Mutations at the interface between an antibody Fv and a bacterial ferredoxin

The starting design was an antibody Fv that sat against the ferredoxin subunit of bacterial biphenyl dioxygenase, meeting a surface of strands and loops with both variable domains. All structures and binding effects described here were computed, and none was measured.

Target sequence: MSERQRVCAIEDVPPGKAGEFVVDDRIVAIYNVDGKFFALDGVCPHAGGPLGKGHLMGTRITCPWHGWQFDVTTGRHCLTPNIEQQRFEVTVEGDDVFVELS

Starting design: VH: QVQLQQSGPRLVRPSQTLSLTCAISGDSVSNEGAQWSWIRQSPSRGLEWLGRTRWLGEWVNDYAVSVKSRITVNPDTSRNQFTLQLNSVTPEDTALYYCARFGYDDLGLSDNLFEYWGQGTLVTVSS VL: QSALTQPASVSGSPGQSITISCTGTSSDLRYLSYANWYQQHPDKAPKVLLYEASKRPSGVSSRFSGSKSGNTASLTISGLQAEDQADYHCSSNSYDYGLVFGGGTKLTVL

Here is the predicted structure of the unmutated complex.
């Protein structure tokens, strides 16, 4: 059973925004889509760009380096879904956001 | 065929604002697959990326840290162009300025067609 | 001083192979795997030769090849020709959302 780890406060990632955090030596990207939180591995699989510092529009995150786009709800690349970024399960308790890094 | 045509003054006095325009043909400034950038080149600093604008459902601008406090890059969809404004210039801003279209290589579909440069504008900042 | 270091100049004779290096000087070594290379002739804008360290756009000669090892990306020009005399720049992304260029290398064909 994977252990949950606290990543951030809810207010650290406002609705429609992305955030980058380090959790247990891993870079984790947190996305707030209309109050619902999603988490991906923060390192873009293309060239290692900071996926948590990209532009979020709806459920689509755009890497700021080369513009690769992923659906944050599935982790899949928007043009070729067989390319997947690792997702982490997110839970929110009170004002805190937790992830399972399994 | 994408082409980028630059225009703007070649002499600017210190403390004034440097303004350049890059007109686009063969593509749209709102093309979601493109980034519209300004780059400058000088003997002392070589090539130096300054900033970009791009359409991702809304306009997203990114600027180099070295000029972030003074720079604005603006798209203009009605004229299909984008502009550079660099405030409070000094002689250190004297350089050859380029506009450029950078695409992104998504899934190996890339071709050098996603990268186009304007002809360059030499701007001198001097009294 | 650029975060990407290139030799200031390199020279070679027609028909020889030469290599131009681009070395990262910071902890951002990962981005060099996707470095770009540009050729710039006098009074002209840079032209992309290689992207993602080793991929060639359509129309670029197979004499231009690229590789990466550790924190160094390399451009190799085989069968050197007079028209290869130009400035060569490497670039990569930085953590600060910007394109970073090396200082450039002047290639002289003797």
């Amino acid at each position: 059973m994977s252990e949950r780890q606290r990543v951030c406060a809810i207010e650290d990632v406002p609705p429609g925004k992305a955030g980058e955090f380090v959790v247990d030596d891993r870079i984790v990207a947190i996305y707030n889509v209309d109050g619902k939180f999603f988490a991906l591995d923060g390192v873009c699989p293309h060239a290692g760009g900071p996926l948590g510092k990209g532009h979020l529009m709806g459920t689509r995150i755009t890497c700021p380096w080369h513009g690769w786009q992923f659906d944050v709800t599935t982790g899949r690349h928007c043009l070729t879904p067989n390319i997947e970024q690792q997702r982490f399960e997110v839970t929110v308790e009170g004002d805190d956001v937790f992830v399972e890094l399994s | 065929q994408v082409q980028l045509q630059q225009s703007g003054p070649r002499l600017v006095r210190p403390s004034q604002t440097l303004s350049l325009t890059c007109a686009i043909s063969g593509d749209s400034v709102s093309n979601e697959g493109a980034q519209w950038s300004w780059i400058r080149q000088s003997p002392s600093r070589g090539l130096e990326w300054l900033g970009r604008t791009r359409w991702l459902g809304e306009w997203v601008n990114d600027y180099a840290v070295s000029v972030k406090s003074r720079i604005t890059v603006n798209p203009d969809t009605s004229r299909n162009q984008f502009t550079l404004q660099l405030n409070s210039v000094t002689p250190e801003d004297t350089a050859l300025y380029y506009c450029a279209r950078f695409g992104y290589d998504d899934l190996g579909l890339s071709d050098n067609l996603f990268e186009y440069w304007g002809q360059g504008t030499l701007v001198t900042v001097s009294s | 001083q650029s975060a990407l270091t290139q030799p200031a100049s390199v020279s070679g004779s027609p028909g020889q192979s030469i290599t131009i290096s681009c070395t990262g000087t910071s902890s951002d070594l990962r981005y060099l795997s996707y470095a770009n290379w540009y050729q710039q002739h006098p009074d002209k804008a840079p032209k992309v030769l290689l992207y993602e360290a080793s991929k060639r756009p359509s129309g670029v000669s197979s004499r231009f090849s690229g590789s990466k090892s550790g924190n160094t990306a390399s451009l190799t020009i085989s069968g050197l020709q007079a028209e290869d005399q130009a400035d060569y720049h490497c670039s990569s992304n930085s953590y600060d959302y910007g394109l970073v260029f090396g200082g450039g290398t002047k290639l002289t064909v003797l």

Numbering runs sequentially along each chain. Binder residues are marked VH or VL, and unmarked residues belong to the target.

In the starting model, VH L56, VH E58 and VH V60 of CDR-H2 gathered around H55, while VH R52 hydrogen-bonded to the backbone of P64. In CDR-H3, VH Y104 lay against H66 and G67, and VH L107 rested on a patch that included W68, H77 and L79. CDR-L1 and CDR-L3 both met W65, with the former also reaching H46 and A47 and the latter E20 and K53.

The mutant VH F114K + VL Y34F was predicted to associate with the target more readily than the starting design. In CDR-L1, VL Y34 had leaned on A47 and hydrogen-bonded to the backbone of H46, and phenylalanine kept only the packing. VH position 114, in CDR-H3, made no lasting contact with either side chain. These contacts did not explain the gain, and neither mutation could be credited alone. Both were carried forward.

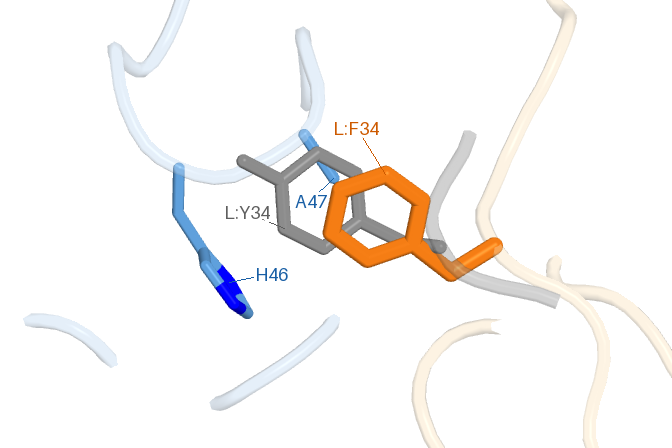
VL Y34F beside target H46 and A47, with the old side chain in gray, the new one in orange and target residues in blue. Here and below, any dashes link polar atoms that lie close in one sampled model; some don't hold up in repeat predictions, and the text doesn't count them.

VH Y104S behaved in the model as a poorer binder than the best design so far and was set aside. The tyrosine had lain against G67, whereas serine only grazed H66 and G67. Glycine leaves the backbone accessible to a flat ring, and serine was probably too small to cover that surface.

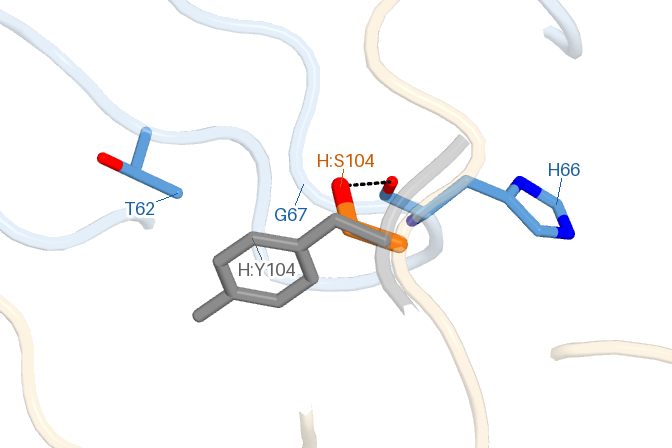
VH Y104S with target T62, H66 and G67.

VL Y95R tightened the predicted hold on the target and was carried forward. This CDR-L3 tyrosine had hydrogen-bonded to E20 and K53. Arginine formed a salt bridge with E20, hydrogen-bonded to the backbone of G48 and lay along P50 and W65, while its own backbone bonded to K53. The neighboring VL D96 also gained a salt bridge with K53. Arginine seemed to suit the site because its long side chain ends in a broad, charged group that can serve a carboxylate and a backbone carbonyl at once.

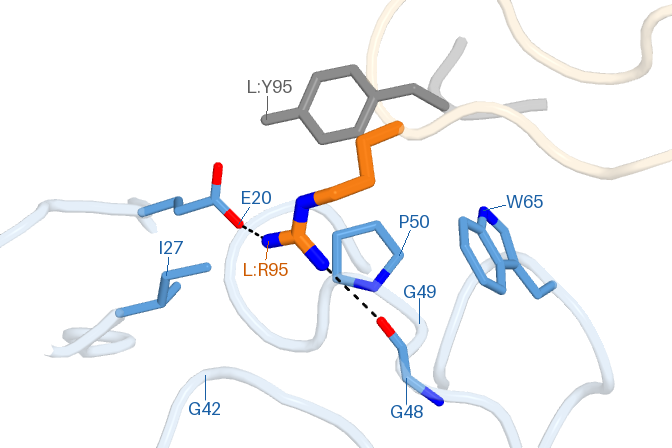
VL Y95R among target E20, G48, P50, W65 and nearby residues.

The VL R95Q mutant was expected to bind far worse than the best design so far, so arginine stayed. Glutamine merely brushed K53, giving up the contacts with E20, G48, P50 and W65, presumably because it was shorter and uncharged. VL R30 took up a salt bridge with E20, but this did not make good the loss.

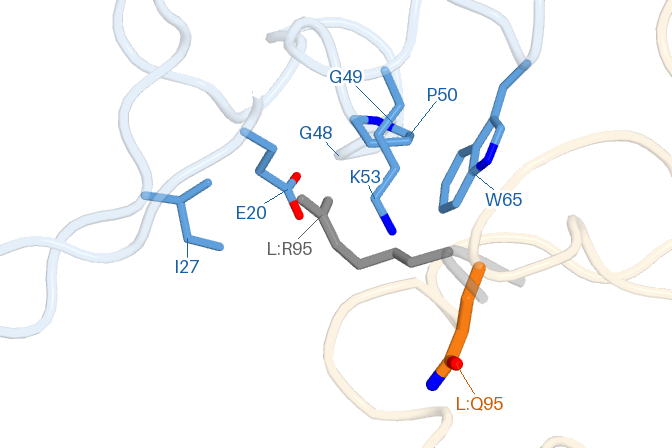
VL R95Q near target E20, G48, P50, K53 and W65.

For VH L56I + VH E58R, the computed strength of binding shrank sharply, and the pair was dropped. VH L56 had nestled against H55 and T62 with its backbone bonded to R60, and VH E58 had hydrogen-bonded to H55 and touched M57. The mutant could not be placed reliably on the target, leaving its contacts unknown. A new positive charge near R60 may have been unfavorable, but its effect could not be separated from that of the isoleucine.

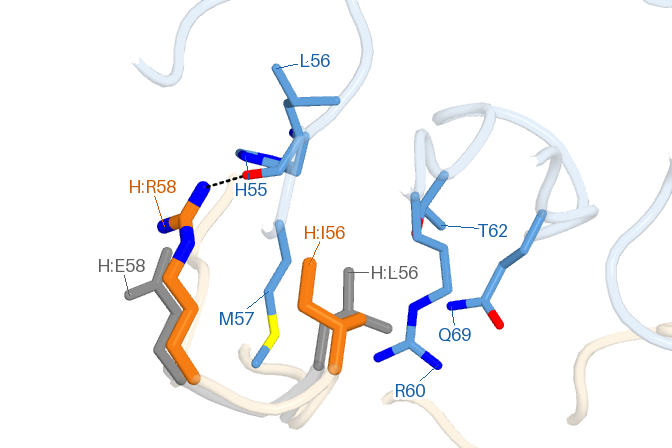
VH L56I + VH E58R with target H55, M57, R60 and T62.

VH D105T + VL S94K showed reduced binding in the prediction and was not kept. In the best design so far, VH D105 touched and hydrogen-bonded to H46, whereas threonine only skimmed H66 and W68. VL K94 made a backbone hydrogen bond to W65, which the serine had scarcely touched. Nearby contacts shifted too: VL N93 gained a bond to H66, while VL R95 moved its backbone bond from K53 to W65 and lost both its bond to G48 and its packing against W65. Either mutation could have been responsible.

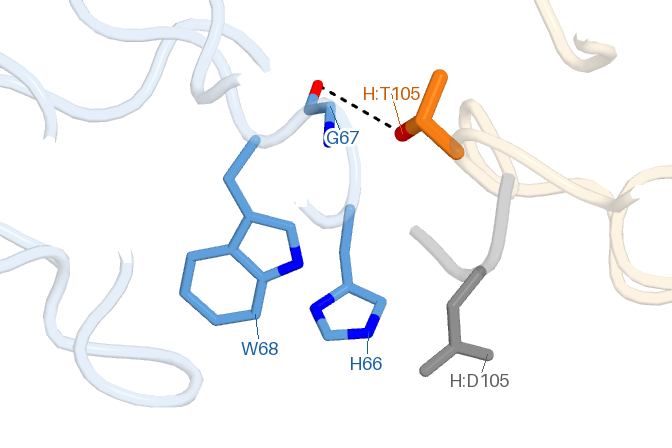
VH D105T near target H66, G67 and W68, with the old binder laid onto the new pose.

VH D106L was predicted to associate about as readily as the best design so far, which remained unchanged. The aspartate had made glancing contact with L79, and leucine made equally light contact with H66, G67, W68 and L79. Added hydrophobic surface apparently offered little without a close fit.

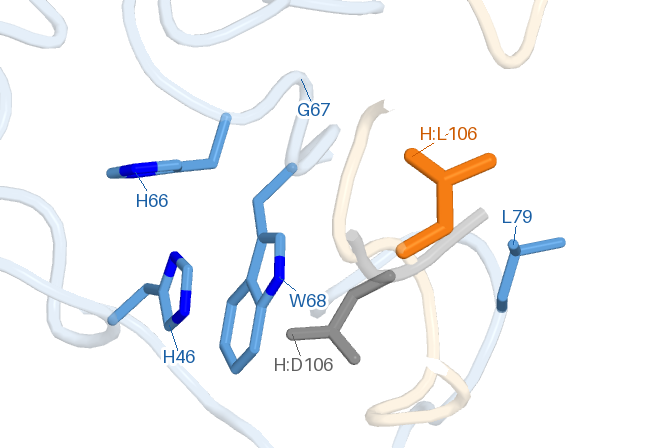
VH D106L with target H46, H66, G67, W68 and L79.

VL R95K behaved as a severely compromised binder in the model and was discarded. Lysine kept the backbone bond to K53 but none of arginine's contacts with E20, G48, P50 or W65. New contacts from VL S94 to W65 and from VL Y97 to P64 did not compensate. Together with the glutamine result, this suggested that the site needed the reach and shape of arginine, and that positive charge alone was insufficient.

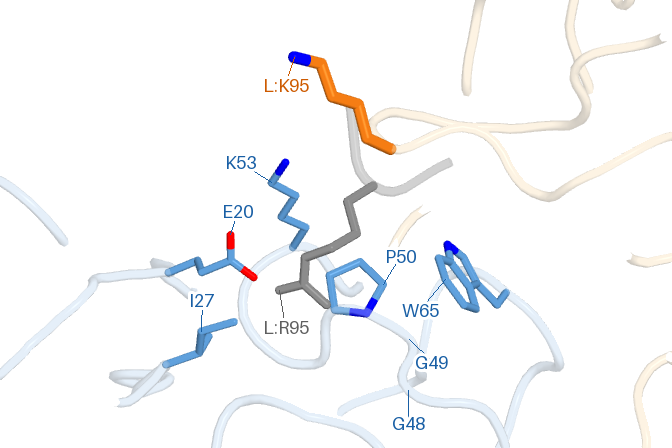
VL R95K near target E20, G48, P50, K53 and W65.

VH L56R greatly loosened the predicted hold, and leucine was retained. Arginine still touched T62 but lost the packing against H55 and the backbone bond to R60, although VH R54 gained a bond to the backbone of P64. A long cation probably fitted poorly where a compact nonpolar group had sat close to R60.

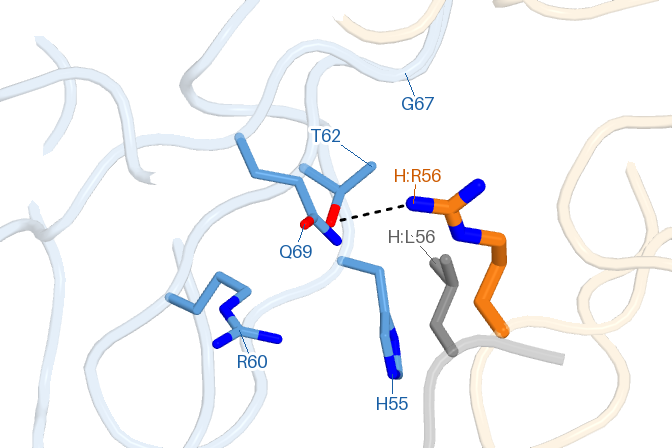
VH L56R with target H55, R60, T62, G67 and Q69.

The VH R52Y + VH G57A mutant was expected to bind worse and was left behind. Tyrosine made only faint contact with P64, to whose backbone VH R52 had bonded. Alanine settled against M57, where glycine had just brushed M57 and R60. The lost hydrogen bond was a plausible cause, although neither mutation was tested alone.

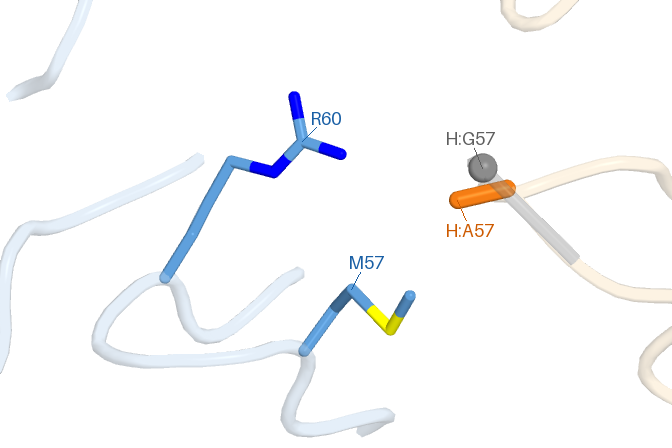
VH G57A beside target M57 and R60.

With VL D96V, the computed strength of binding fell, so aspartate stayed. It had formed a salt bridge with K53, whereas valine made no lasting contact with the target. Loss of the charge pair was the simplest explanation.

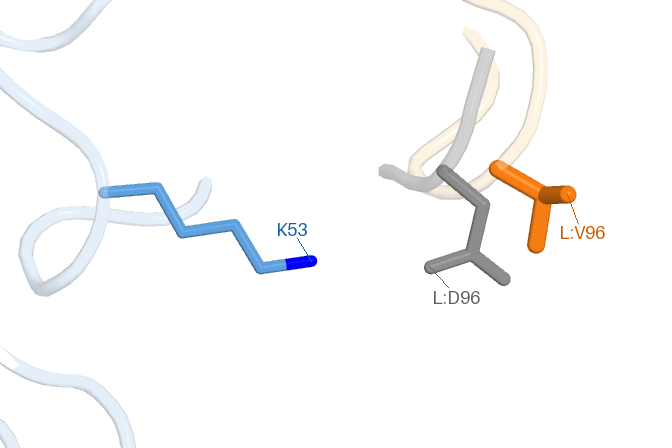
VL D96V beside target K53.

VH L56Q showed greatly reduced binding in the prediction and was not adopted. Glutamine still lay against H55 and T62 and even hydrogen-bonded to T62, but the backbone bond to R60 disappeared, as did the packing of VL R95 against W65. The new bond may not have repaid the cost of removing an amide from water.

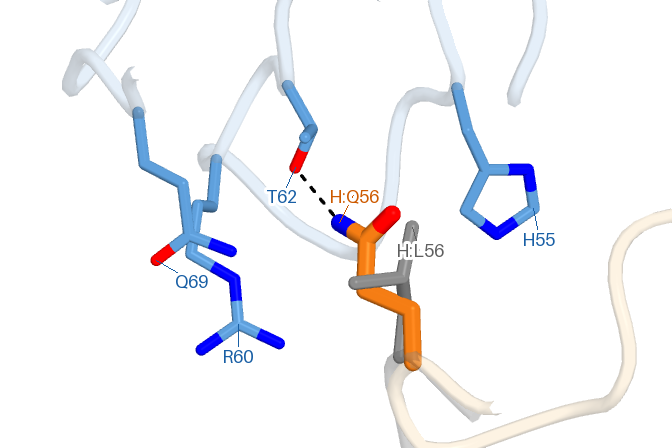
VH L56Q with target H55, R60, T62 and Q69.

VL N93Y was predicted to associate more readily than the best design so far and was carried forward. This CDR-L3 asparagine had touched only W65. Tyrosine spread across W65 and H66 and hydrogen-bonded to the backbone of W65, so a ring with a polar tip appeared well matched to this aromatic loop. The gain came despite loss of the salt bridge between VL D96 and K53.

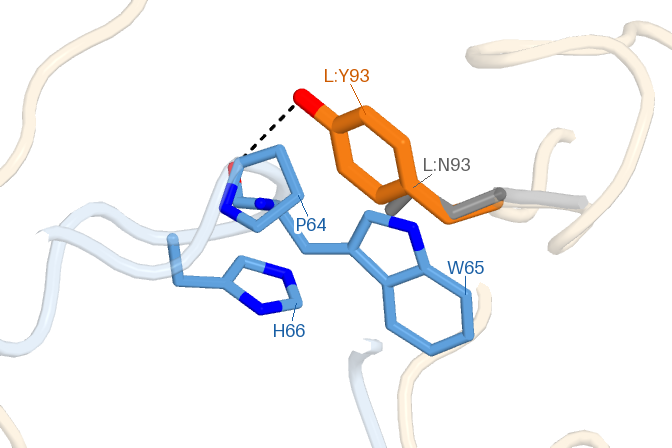
VL N93Y beside target P64, W65 and H66.

VH L56I + VH G57D behaved in the model as a weaker binder and was set aside. Isoleucine preserved the contacts with H55 and T62 but not the backbone bond to R60. Aspartate rested on M57 and formed a salt bridge with R60, residues that glycine had hardly reached. Branching near the backbone, or the loss of glycine's flexibility, may have disturbed the loop enough to outweigh these additions.

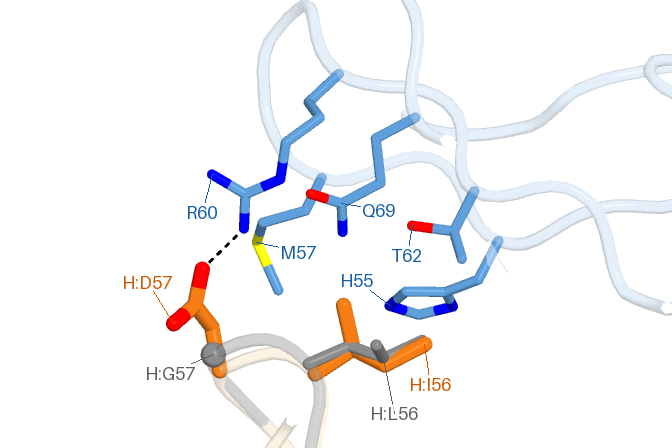
VH L56I + VH G57D with target H55, M57, R60, T62 and Q69.

VL F34Q left the predicted hold neither appreciably tighter nor looser, and phenylalanine was kept. The ring had lain against H46 and A47, while glutamine met A47, W65 and H66, and the salt bridge from VL D96 to K53 returned. The position did not appear to require an aromatic side chain.

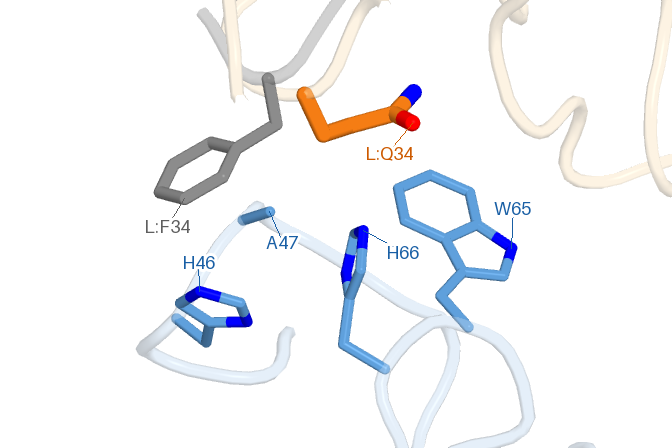
VL F34Q with target H46, A47, W65 and H66.

The VH G108F mutant was expected to bind about equally well and was not taken further. Glycine had made no lasting contact, and phenylalanine only grazed W68. Elsewhere in CDR-H3, VH Y104 lost its contact with G67 and VH L107 its contact with W68. The added bulk seemed to rearrange the loop's packing without net benefit.

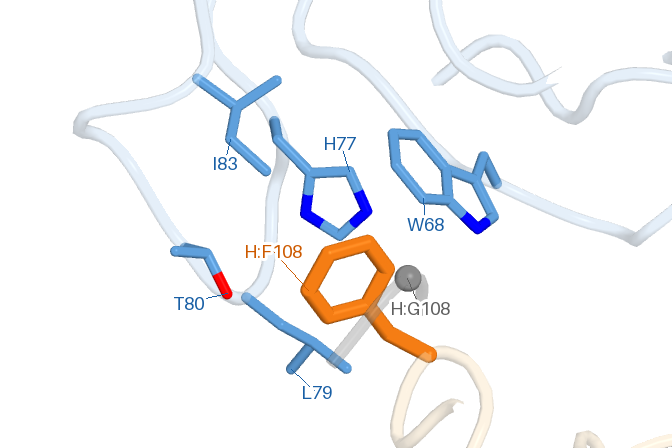
VH G108F near target W68, H77, L79, T80 and I83, with the old binder laid onto the new pose.

For VH L56Y + VH Y104F, the computed strength of binding dropped steeply, and neither mutation was kept. VH F104 covered H66 and G67 as tyrosine had, while VH Y56 touched H55 and T62 but lacked leucine's backbone bond to R60. Earlier mutants made VH position 56 the likelier cause, although a role for the missing hydroxyl of VH Y104 could not be excluded.

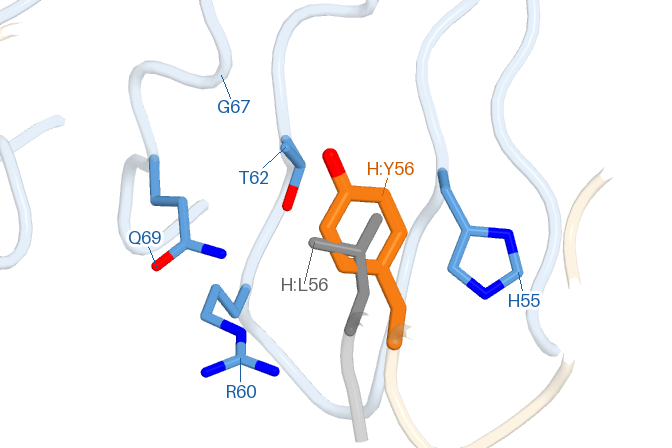
VH L56Y with target H55, R60, T62, G67 and Q69.

VL Y93E showed much weaker predicted binding, and tyrosine stayed. Glutamate still touched W65 but lost the bond to its backbone and the contact with H66, and the restored salt bridge from VL D96 to K53 did not offset this. A carboxylate offers neither a broad ring nor a hydrogen-bond donor, which probably explained its poor fit.

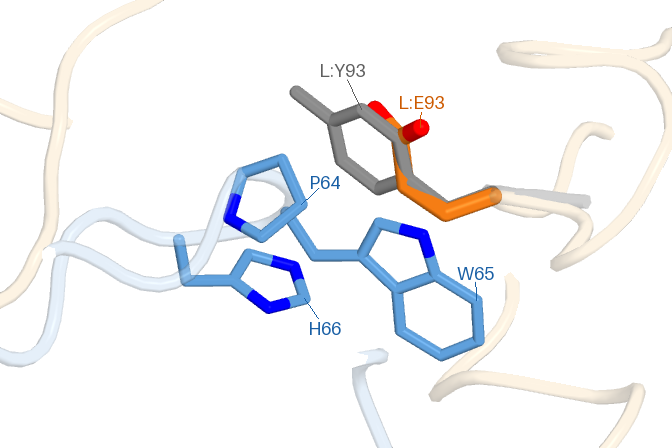
VL Y93E beside target P64, W65 and H66.

The best design overall carried VH F114K + VL Y34F + VL N93Y + VL Y95R. It was predicted to bind far better than the starting design, and its interface was modelled with confidence.

Final design: VH: QVQLQQSGPRLVRPSQTLSLTCAISGDSVSNEGAQWSWIRQSPSRGLEWLGRTRWLGEWVNDYAVSVKSRITVNPDTSRNQFTLQLNSVTPEDTALYYCARFGYDDLGLSDNLKEYWGQGTLVTVSS VL: QSALTQPASVSGSPGQSITISCTGTSSDLRYLSFANWYQQHPDKAPKVLLYEASKRPSGVSSRFSGSKSGNTASLTISGLQAEDQADYHCSSYSRDYGLVFGGGTKLTVL

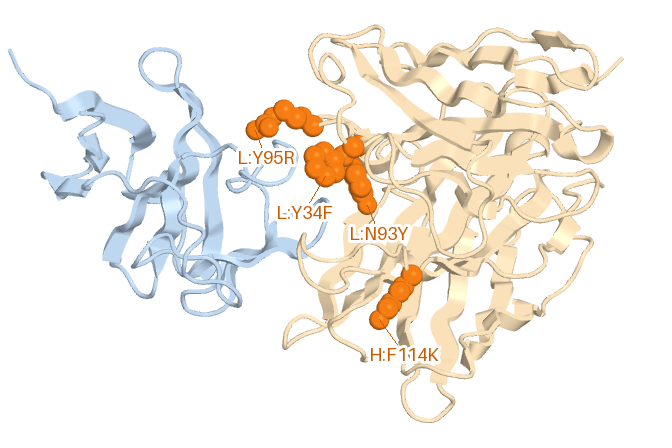
The final complex, with the target in pale blue, the binder in pale orange and the side chains that differ from the start as orange spheres.

Taken together, the predictions favored a binder anchored by CDR-L3 and CDR-H2. They called for arginine at VL 95, linking E20, G48, P50 and W65, and tyrosine at VL 93, covering W65 and H66 while bonding to the backbone. At VH 56 they favored leucine against H55 and T62, since every mutant that replaced it fared worse and none of the resolved poses kept its backbone bond to R60. Around these anchors, a ring at VH 104 was preferred to serine, and aspartate at VL 96 to valine. VH R52, VH E58, VH V60 and VH L107 completed the interface, although their individual contributions were not isolated.

The predictions disfavored lysine or glutamine at VL 95, glutamate at VL 93, and polar or charged replacements at VH 56. Glutamine at VL 34 and added hydrophobic bulk at VH 106 or VH 108 were tolerated but brought no gain. Against this target, the models favored side chains that combined close packing with well-placed polar bonds, and a matching charge or an extra hydrogen bond was not sufficient on its own.